Designing a nanobody against a molybdopterin synthase sulfur carrier subunit

A tyrosine stands in a loop of the bacterial molybdopterin synthase sulfur carrier subunit, offering a partner both an aromatic ring and a hydroxyl. Beside it lie strands that mix hydrophobic and charged side chains. Our binder is a 114-residue nanobody directed at this surface. Every structure and every effect on binding described here is computed, not measured.

Target sequence: MTVKVRFFAVLRERTGVSSTVLTFEGSPSVHEAWQLLQQQYPVLGPFSECVTFAVNREYVNQHHRLHDGDELALIPPVSGGCDREVQ

Starting nanobody: QVQLVESGGGLVQVGGSLRLSCVVSGSISSIYTVGWYRQAPGKRREMVADIMEDDFELYAGSVKGRFTISRDNAKKTSYLQMNNVKPEDTGVYYCRLSSGLQYWGQGTQVTVSS

Backbone model:
């Protein structure tokens, strides 16, 4: 299965790309995809606990299951550091 | 100094429509994001919609298909078009702008009558 990934704001700046593609042999959760992205882009590590997720333009939590052709958007916190409040 | 002013709130019947505006005054970067949030009495402020760089739109599941976020960069204005409103949409609506710093408006009340 294939998932299109979008990076925004500081994540786009740190990775140097606005998008990438992930390929999986199953139906991963958003959390699993996020872990793989952090392996491919170690610069994302500082954001590991505070990124907001959206799938197909809708906010989701990390347990959401991904399907072939889904678009995963990663939205960083607005202020410096992790934000525990709703964005 | 950057300031945000929301307008367009008021009383609307269930199933009706309302358009909220957020006007930005002051100097901001050409690259910014705008979000709309809402807060019902006794509840936490919740995300409603964001419009990201390149006009990429995001929505809470509870409003997707009913609400549309947009912006006009030339007028420094963001819009939230609210269609088919429900009682649970009642609350104070805030716009937030992120452009290096985070700015909030003072809010506009939306009341959905049954």
């Amino acid at each position: 299965m294939t998932v299109k990934v979008r990076f925004f704001a500081v994540l786009r700046e740190r990775t140097g790309v606005s998008s990438t593609v992930l390929t999986f042999e199953g139906s991963p959760s958003v959390h699993e995809a996020w872990q793989l992205l952090q392996q491919q882009y170690p610069v994302l590590g500082p954001f590991s606990e505070c990124v907001t997720f959206a799938v197909n333009r809708e906010y989701v939590n990390q347990h959401h299951r991904l399907h072939d052709g889904d678009e995963l958007a990663l939205i960083p916190p607005v202020s410096g550091g992790c934000d525990r409040e709703v964005q | 100094q950057v300031q945000l002013v929301e307008s367009g709130g008021g009383l609307v019947q269930v199933g009706g429509s309302l358009r909220l505006s957020c006007v930005v005054s002051g100097s901001i970067s050409s690259i910014y994001t705008v979000g709309w949030y809402r807060q019902a009495p006794g509840k936490r402020r919740e995300m409603v919609a964001d419009i990201m760089e390149d006009d990429f739109e995001l929505y809470a599941g509870s409003v997707k298909g009913r609400f549309t976020i947009s912006r006009d960069n030339a007028k420094k204005t963001s819009y939230l078009q609210m269609n088919n409103v429900k009682p649970e949409d009642t609350g104070v609506y805030y716009c937030r702008l992120s452009s290096g710093l985070q700015y909030w408006g003072q809010g506009t009340q939306v009341t959905v009558s049954s």

Numbering runs sequentially along each chain and follows no antibody scheme. The loop tyrosine is the target's Y59, and the binder has a Y59 of its own. Swaps are always in the binder, and each variant is made from, and compared with, the best design so far.

In CDR3, the binder's Q102 rests against the target's V78. What does Q102Y do?

Prediction: The variant ranks about the same and is set aside. The tyrosine keeps the V78 contact and hydrogen-bonds to that residue's backbone, so a new bond need not bring a gain.

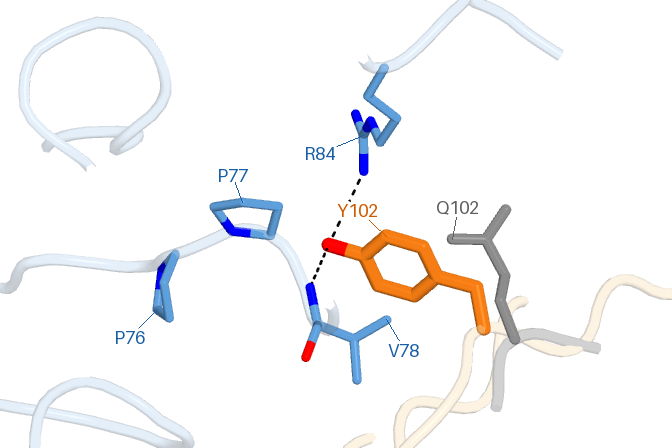
Q102Y near the target's P76, P77 and V78, with the old side chain gray, the new one orange and target residues blue. These views use one predicted model apiece and draw its polar contacts as dashes; the text goes by what most predictions agree on, which may be fewer bonds.

F56, in CDR2, lies against the target's R6, F8, R57, E71 and A73. What comes of adding a hydroxyl with F56Y?

Prediction: The variant ranks better and becomes the best design so far. The ring keeps its neighbors and the hydroxyl bonds to E71, which probably suits a site with a hydrophobic floor and a charged rim. Elsewhere, the binder's D54 gains a salt bridge to the target's R6, and its D50 a backbone hydrogen bond with the target's Y59.

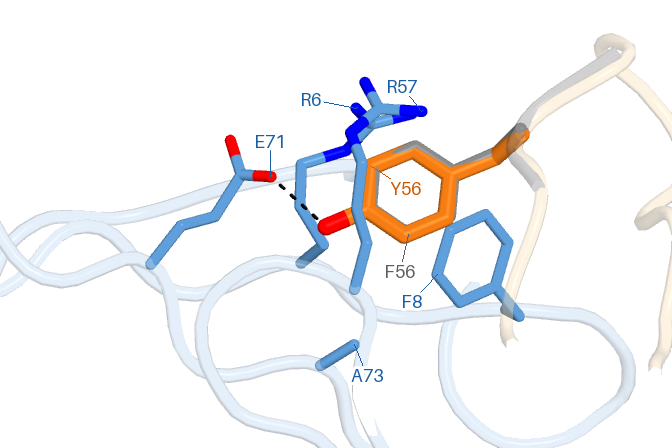
F56Y among the target's R6, F8, R57, E71 and A73.

Take that CDR2 aspartate, paired with the target's R6. How does D54W fare?

Prediction: Worse, and aspartate stays. Tryptophan only grazes the target's R6, R12 and S18, apparently a poor return for the lost charge pair. The binder's D50 also loses its backbone bond, although its K64 gains a salt bridge with the target's E58.

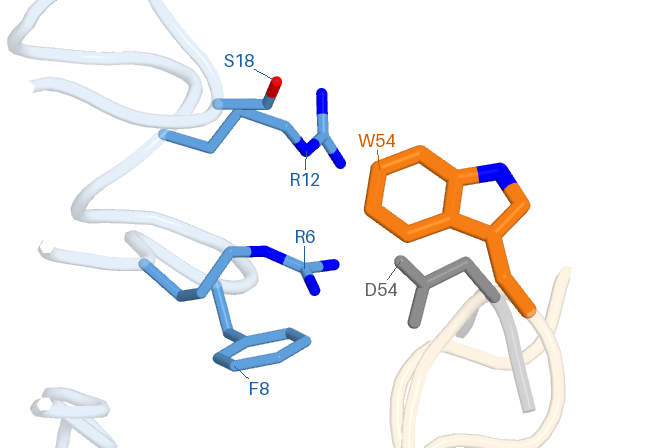
D54W with the target's R6, F8, R12 and S18.

V34 in CDR1 and G100 in CDR3 have no lasting target contact, while Q102 touches the target's V78. What happens with V34I, G100T and Q102Y together?

Prediction: Predicted affinity rises, and all three are carried forward. Y102 lies against the target's P77 and V78 and bonds to the V78 backbone. T100 brushes V78, I34 makes no steady contact, and the binder's R96 leaves V78. Since Q102Y alone made no difference, we cannot credit any single swap.

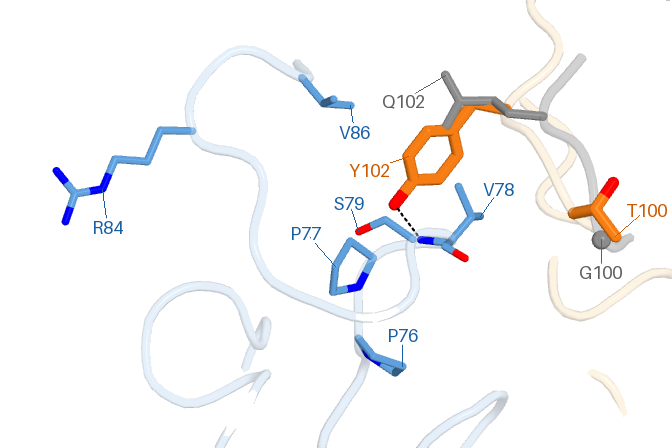
Q102Y and G100T near the target's P77, V78 and S79.

With Y102 now on the target's P77 and V78, what is the effect of Y102L?

Prediction: This variant ranks worse and is dropped. Leucine still touches V78 but loses P77 and the backbone bond. Tyrosine and glutamine both offer a polar tip, which may suit this loop better than pure hydrocarbon.

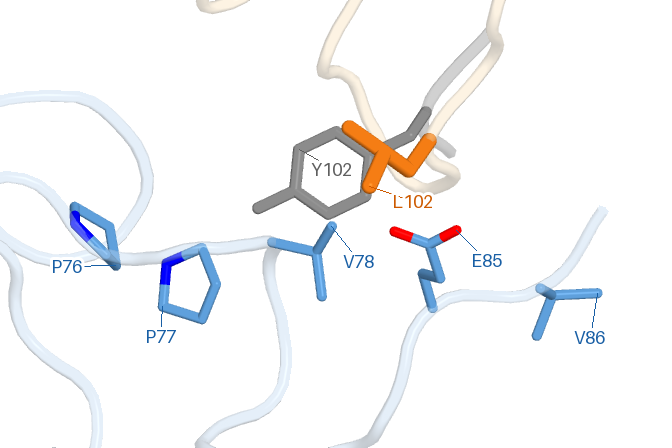
Y102L beside the target's P76, P77 and V78.

The binder's D50, in CDR2, touches and hydrogen-bonds to the target's Y59. L101 skims the target's V78, and Y102 holds P77 and V78. What follows from D50I, L101Y and Y102T?

Prediction: The variant ranks far worse and is discarded. No reliable binding pose emerges, so there are no new contacts to read. Two contact residues change at once, and the blame cannot be divided.

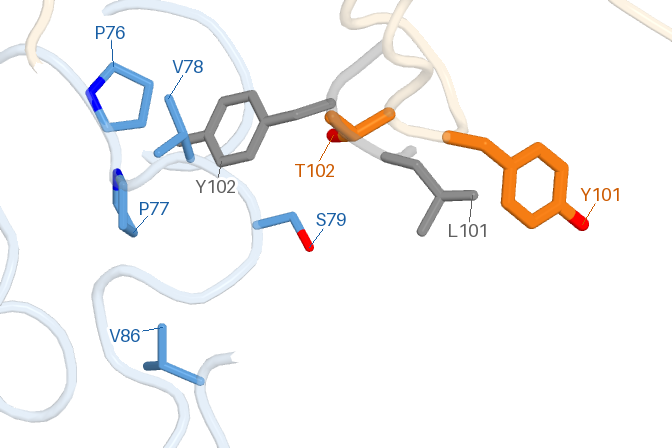
Y102T and L101Y with the target's P77, V78 and S79.

L58, in CDR2, sits among the target's A54, R57, Y59 and I75. How does the larger ring of L58F do here?

Prediction: Predicted affinity falls, so leucine remains. Phenylalanine keeps those neighbors and adds the target's F8 and A73. Touching more is not the same as fitting, and the ring may crowd the space.

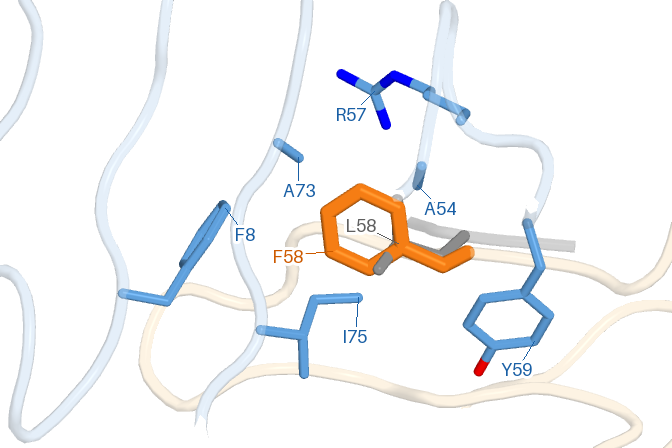
L58F among the target's F8, A54, R57, Y59, A73 and I75.

What about L58I, which changes the shape of that same leucine but keeps its size?

Prediction: It ranks better and is the new best design so far. Isoleucine keeps the target's A54, Y59 and I75 and trades R57 for E58. Branching next to the backbone favors an extended strand and may seat the side chain more neatly.

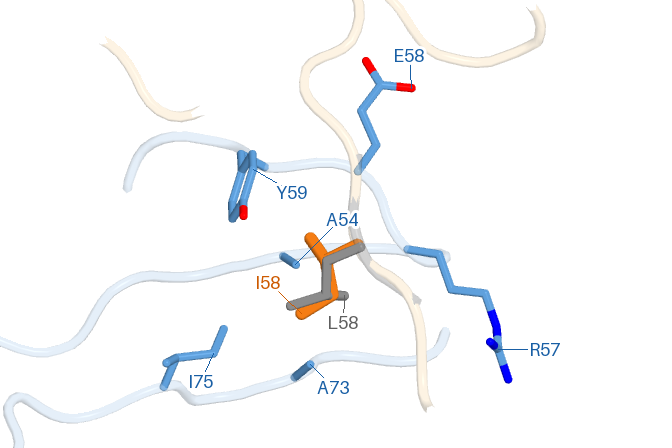
L58I with the target's A54, R57, E58, Y59 and I75.

Y32, in CDR1, contacts the target's A9 and E13 and hydrogen-bonds to E13. T100 and L101 only skim the target's V78. Where do Y32L, T100I and L101I leave us?

Prediction: The ranking holds level, and none is adopted. L32 has no steady contact, I100 brushes the target's V78, S79 and G80, and I101 brushes V78. The Y32 contacts look dispensable, unless the other swaps mask their loss.

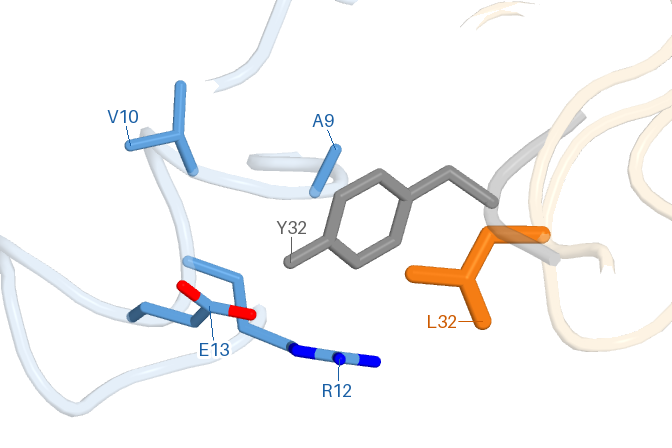
Y32L near the target's A9, V10, R12 and E13.

S99, in CDR3, makes only glancing contact with the target's V78. Does S99T matter?

Prediction: There is no appreciable change, and serine stays. Threonine is just as distant, so its extra methyl probably has nothing to press against.

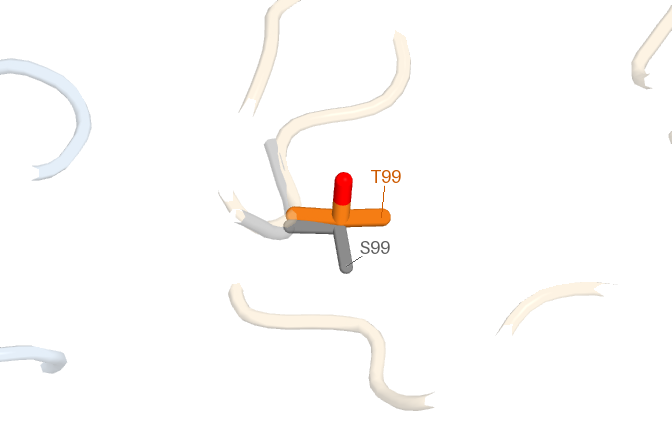
S99T, with no target residue close enough to be drawn.

Y56 lies among the target's R6, F8, R57, E71 and A73, bonded to E71, while S98 and L101 graze V78. What do Y56T, S98P and L101R do together?

Prediction: They rank worse and are left behind. The pose shifts, and T56 touches only the target's R57. P98 still grazes V78 and R101 makes a backbone bond with S79, while Y102 loses P77 and its bond to V78. The missing ring is a plausible cause, but this variant does not isolate it.

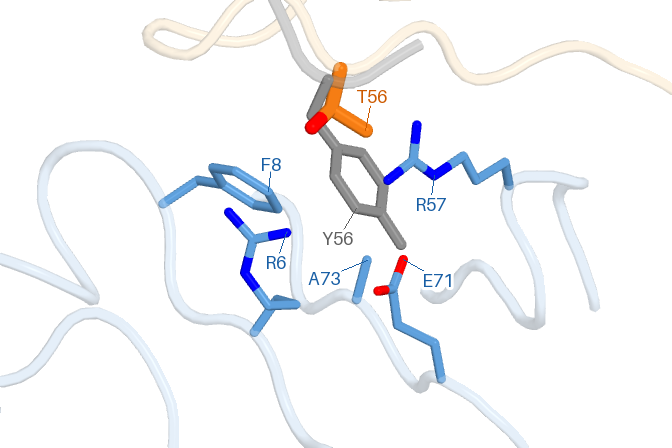
Y56T with the target's R6, F8, R57, E71 and A73.

The binder's I58 contacts the target's A54, E58, Y59 and I75. What happens when I58V removes one carbon?

Prediction: Predicted affinity is essentially unchanged, and isoleucine is retained. Valine keeps these neighbors and adds the target's R57, consistent with a preference for branching near the backbone. Y102 loses its bond to V78 at no evident cost.

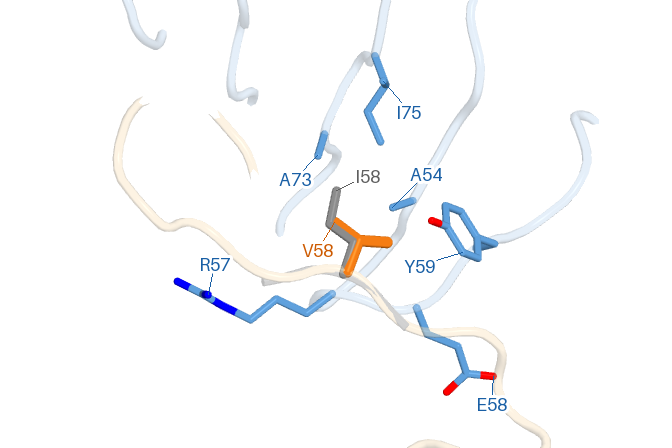
I58V among the target's A54, R57, E58, Y59 and I75.

And if I58A trims that isoleucine to a single methyl?

Prediction: The variant ranks worse and is not kept. Alanine touches the target's R57 and Y59 but no longer reaches A54 or I75, probably leaving a hydrophobic gap. A new contact from the binder's A60 to the target's Y59 does not make up for it.

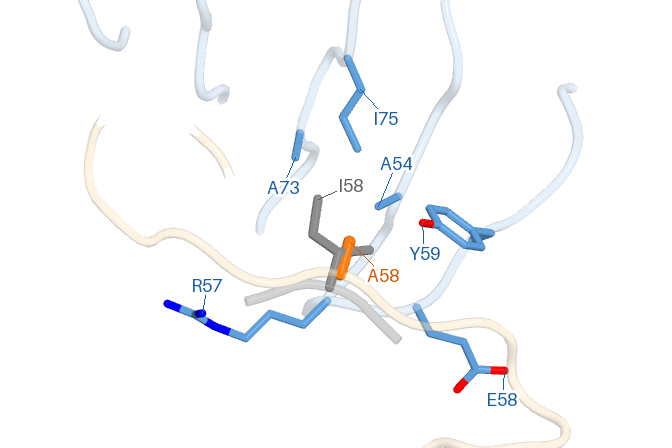
I58A with the target's A54, R57, Y59 and I75.

Return to S99, at the fringe of the target's V78. What does the longer chain of S99M do?

Prediction: It ranks much as before, so serine remains. M99 forms a backbone-to-backbone bond with the target's S79, while Y102 loses its bond to V78. The side chain itself seems to find no use.

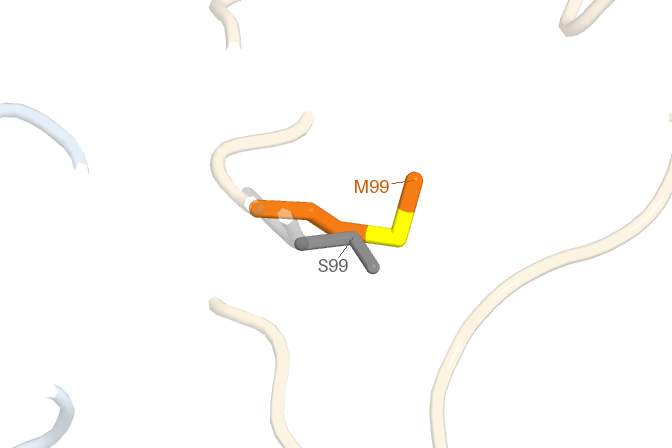
S99M, with no target residue near enough to be shown.

Y56 spans the target's R6, F8, R57, E71 and A73. What does Y56T do on its own?

Prediction: Predicted affinity falls sharply, and tyrosine stays. Threonine touches only F8 and R57. It has a hydroxyl, but evidently lacks the reach to bond to E71 and the breadth to cover this patch. Contacts gained by the binder's I58 and K64 do not compensate.

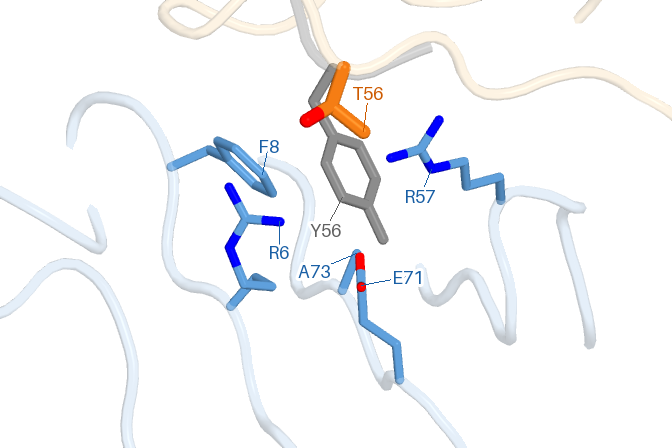
Y56T beside the target's R6, F8, R57, E71 and A73.

The binder's Y59, in CDR2, pairs its backbone with those of the target's R57 and Y59. What is the result of Y59F?

Prediction: The two designs rank about equally, and the swap is not taken. The backbone bonds survive, as expected when they do not involve the hydroxyl. Y102 again loses its bond to V78 without apparent penalty.

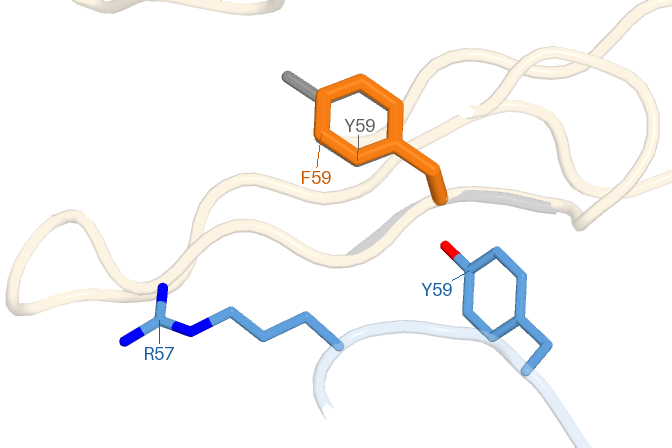
The binder's Y59F next to the target's R57 and Y59.

L101 lightly brushes the target's V78. How does the small, polar replacement L101S fare?

Prediction: It makes no real difference, and leucine is kept. Serine brushes V78 too, and the Y102 bond drops out. This position probably buries too little surface for hydrophobicity to count.

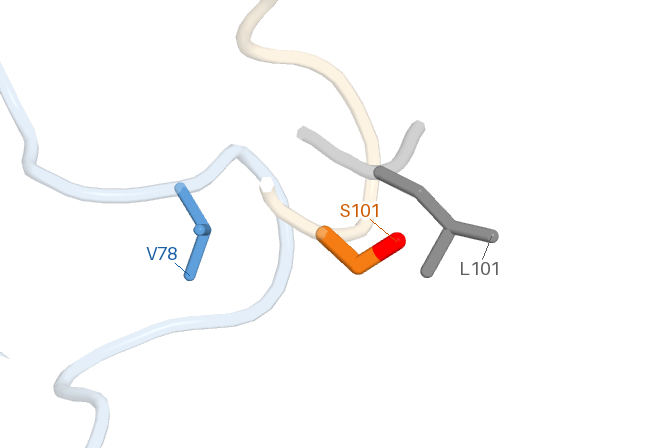
L101S near the target's V78.

D50 lies against the target's Y59 and hydrogen-bonds to it, including through a backbone bond. What does D50Y bring?

Prediction: The variant ranks far worse, and aspartate stays. The new ring hardly meets the target's Y59 and the bonds vanish. The binder's I58 also loses the target's E58, and Y102 loses P77 and its bond to V78. A short hydrogen-bond acceptor seems to fit where neither this ring nor, perhaps, the earlier isoleucine can serve.

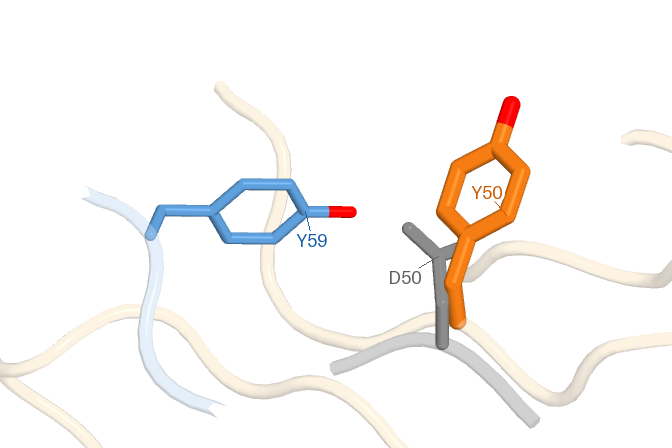
D50Y beside the target's Y59.

The target residues around the binder's Y56 include acidic E71 and basic R6 and R57. What happens with Y56R?

Prediction: Predicted affinity falls steeply, and the swap is rejected. No dependable pose is found, so contacts cannot explain the result. Arginine might pair with E71, but it gives up the ring and brings positive charge near two target arginines.

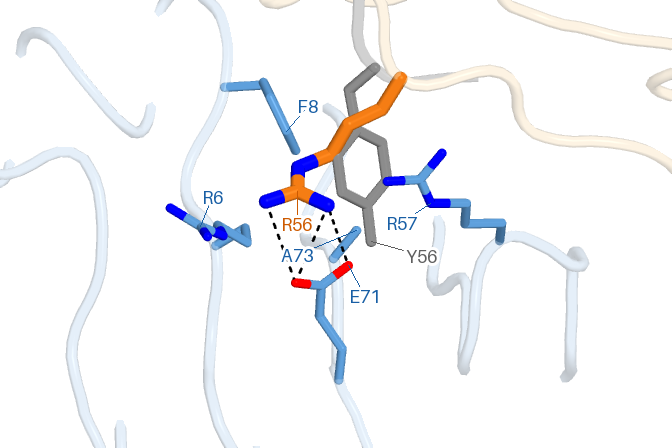
Y56R with the target's R6, F8, R57, E71 and A73.

The best design overall carries V34I, F56Y, L58I, G100T and Q102Y. It ranks far better than the start, and its interface is predicted with confidence.

Final nanobody: QVQLVESGGGLVQVGGSLRLSCVVSGSISSIYTIGWYRQAPGKRREMVADIMEDDYEIYAGSVKGRFTISRDNAKKTSYLQMNNVKPEDTGVYYCRLSSTLYYWGQGTQVTVSS

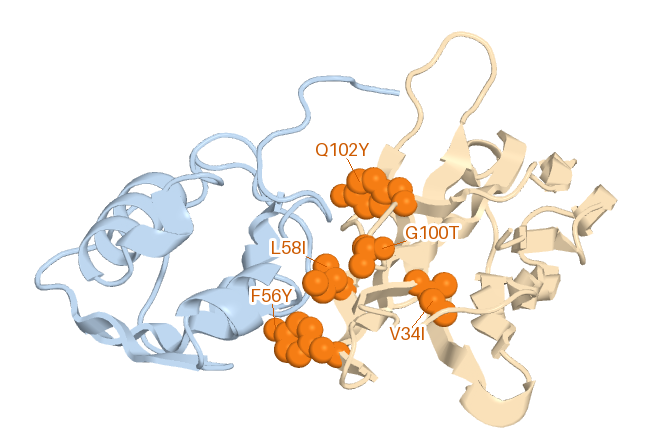
The final complex, with the target pale blue, the binder pale orange and the side chains that differ from the start as orange spheres.

What, then, does this target want? The predictions favor an interface carried by CDR2. Binder position 56 needs an aromatic ring over the target's F8 and A73, preferably tyrosine to reach E71. Position 58 does best with isoleucine or valine against the target's A54 and I75. Aspartate is favored at 50, bonding to the target's Y59, and at 54, pairing with its R6. Binder position 59 contributes through its backbone. The binder's M52 and E53 also contact the target's F8, with E53 bridging to R12, but neither is tested.

In CDR3, the predictions favor tyrosine over leucine at 102, against the target's P77 and V78, though its hydrogen bond comes and goes without clear effect. Positions 99 and 101 tolerate the single swaps tried and gain nothing from them. The choices to avoid are threonine or arginine at 56, phenylalanine or alanine at 58, and a bulky ring in place of either aspartate.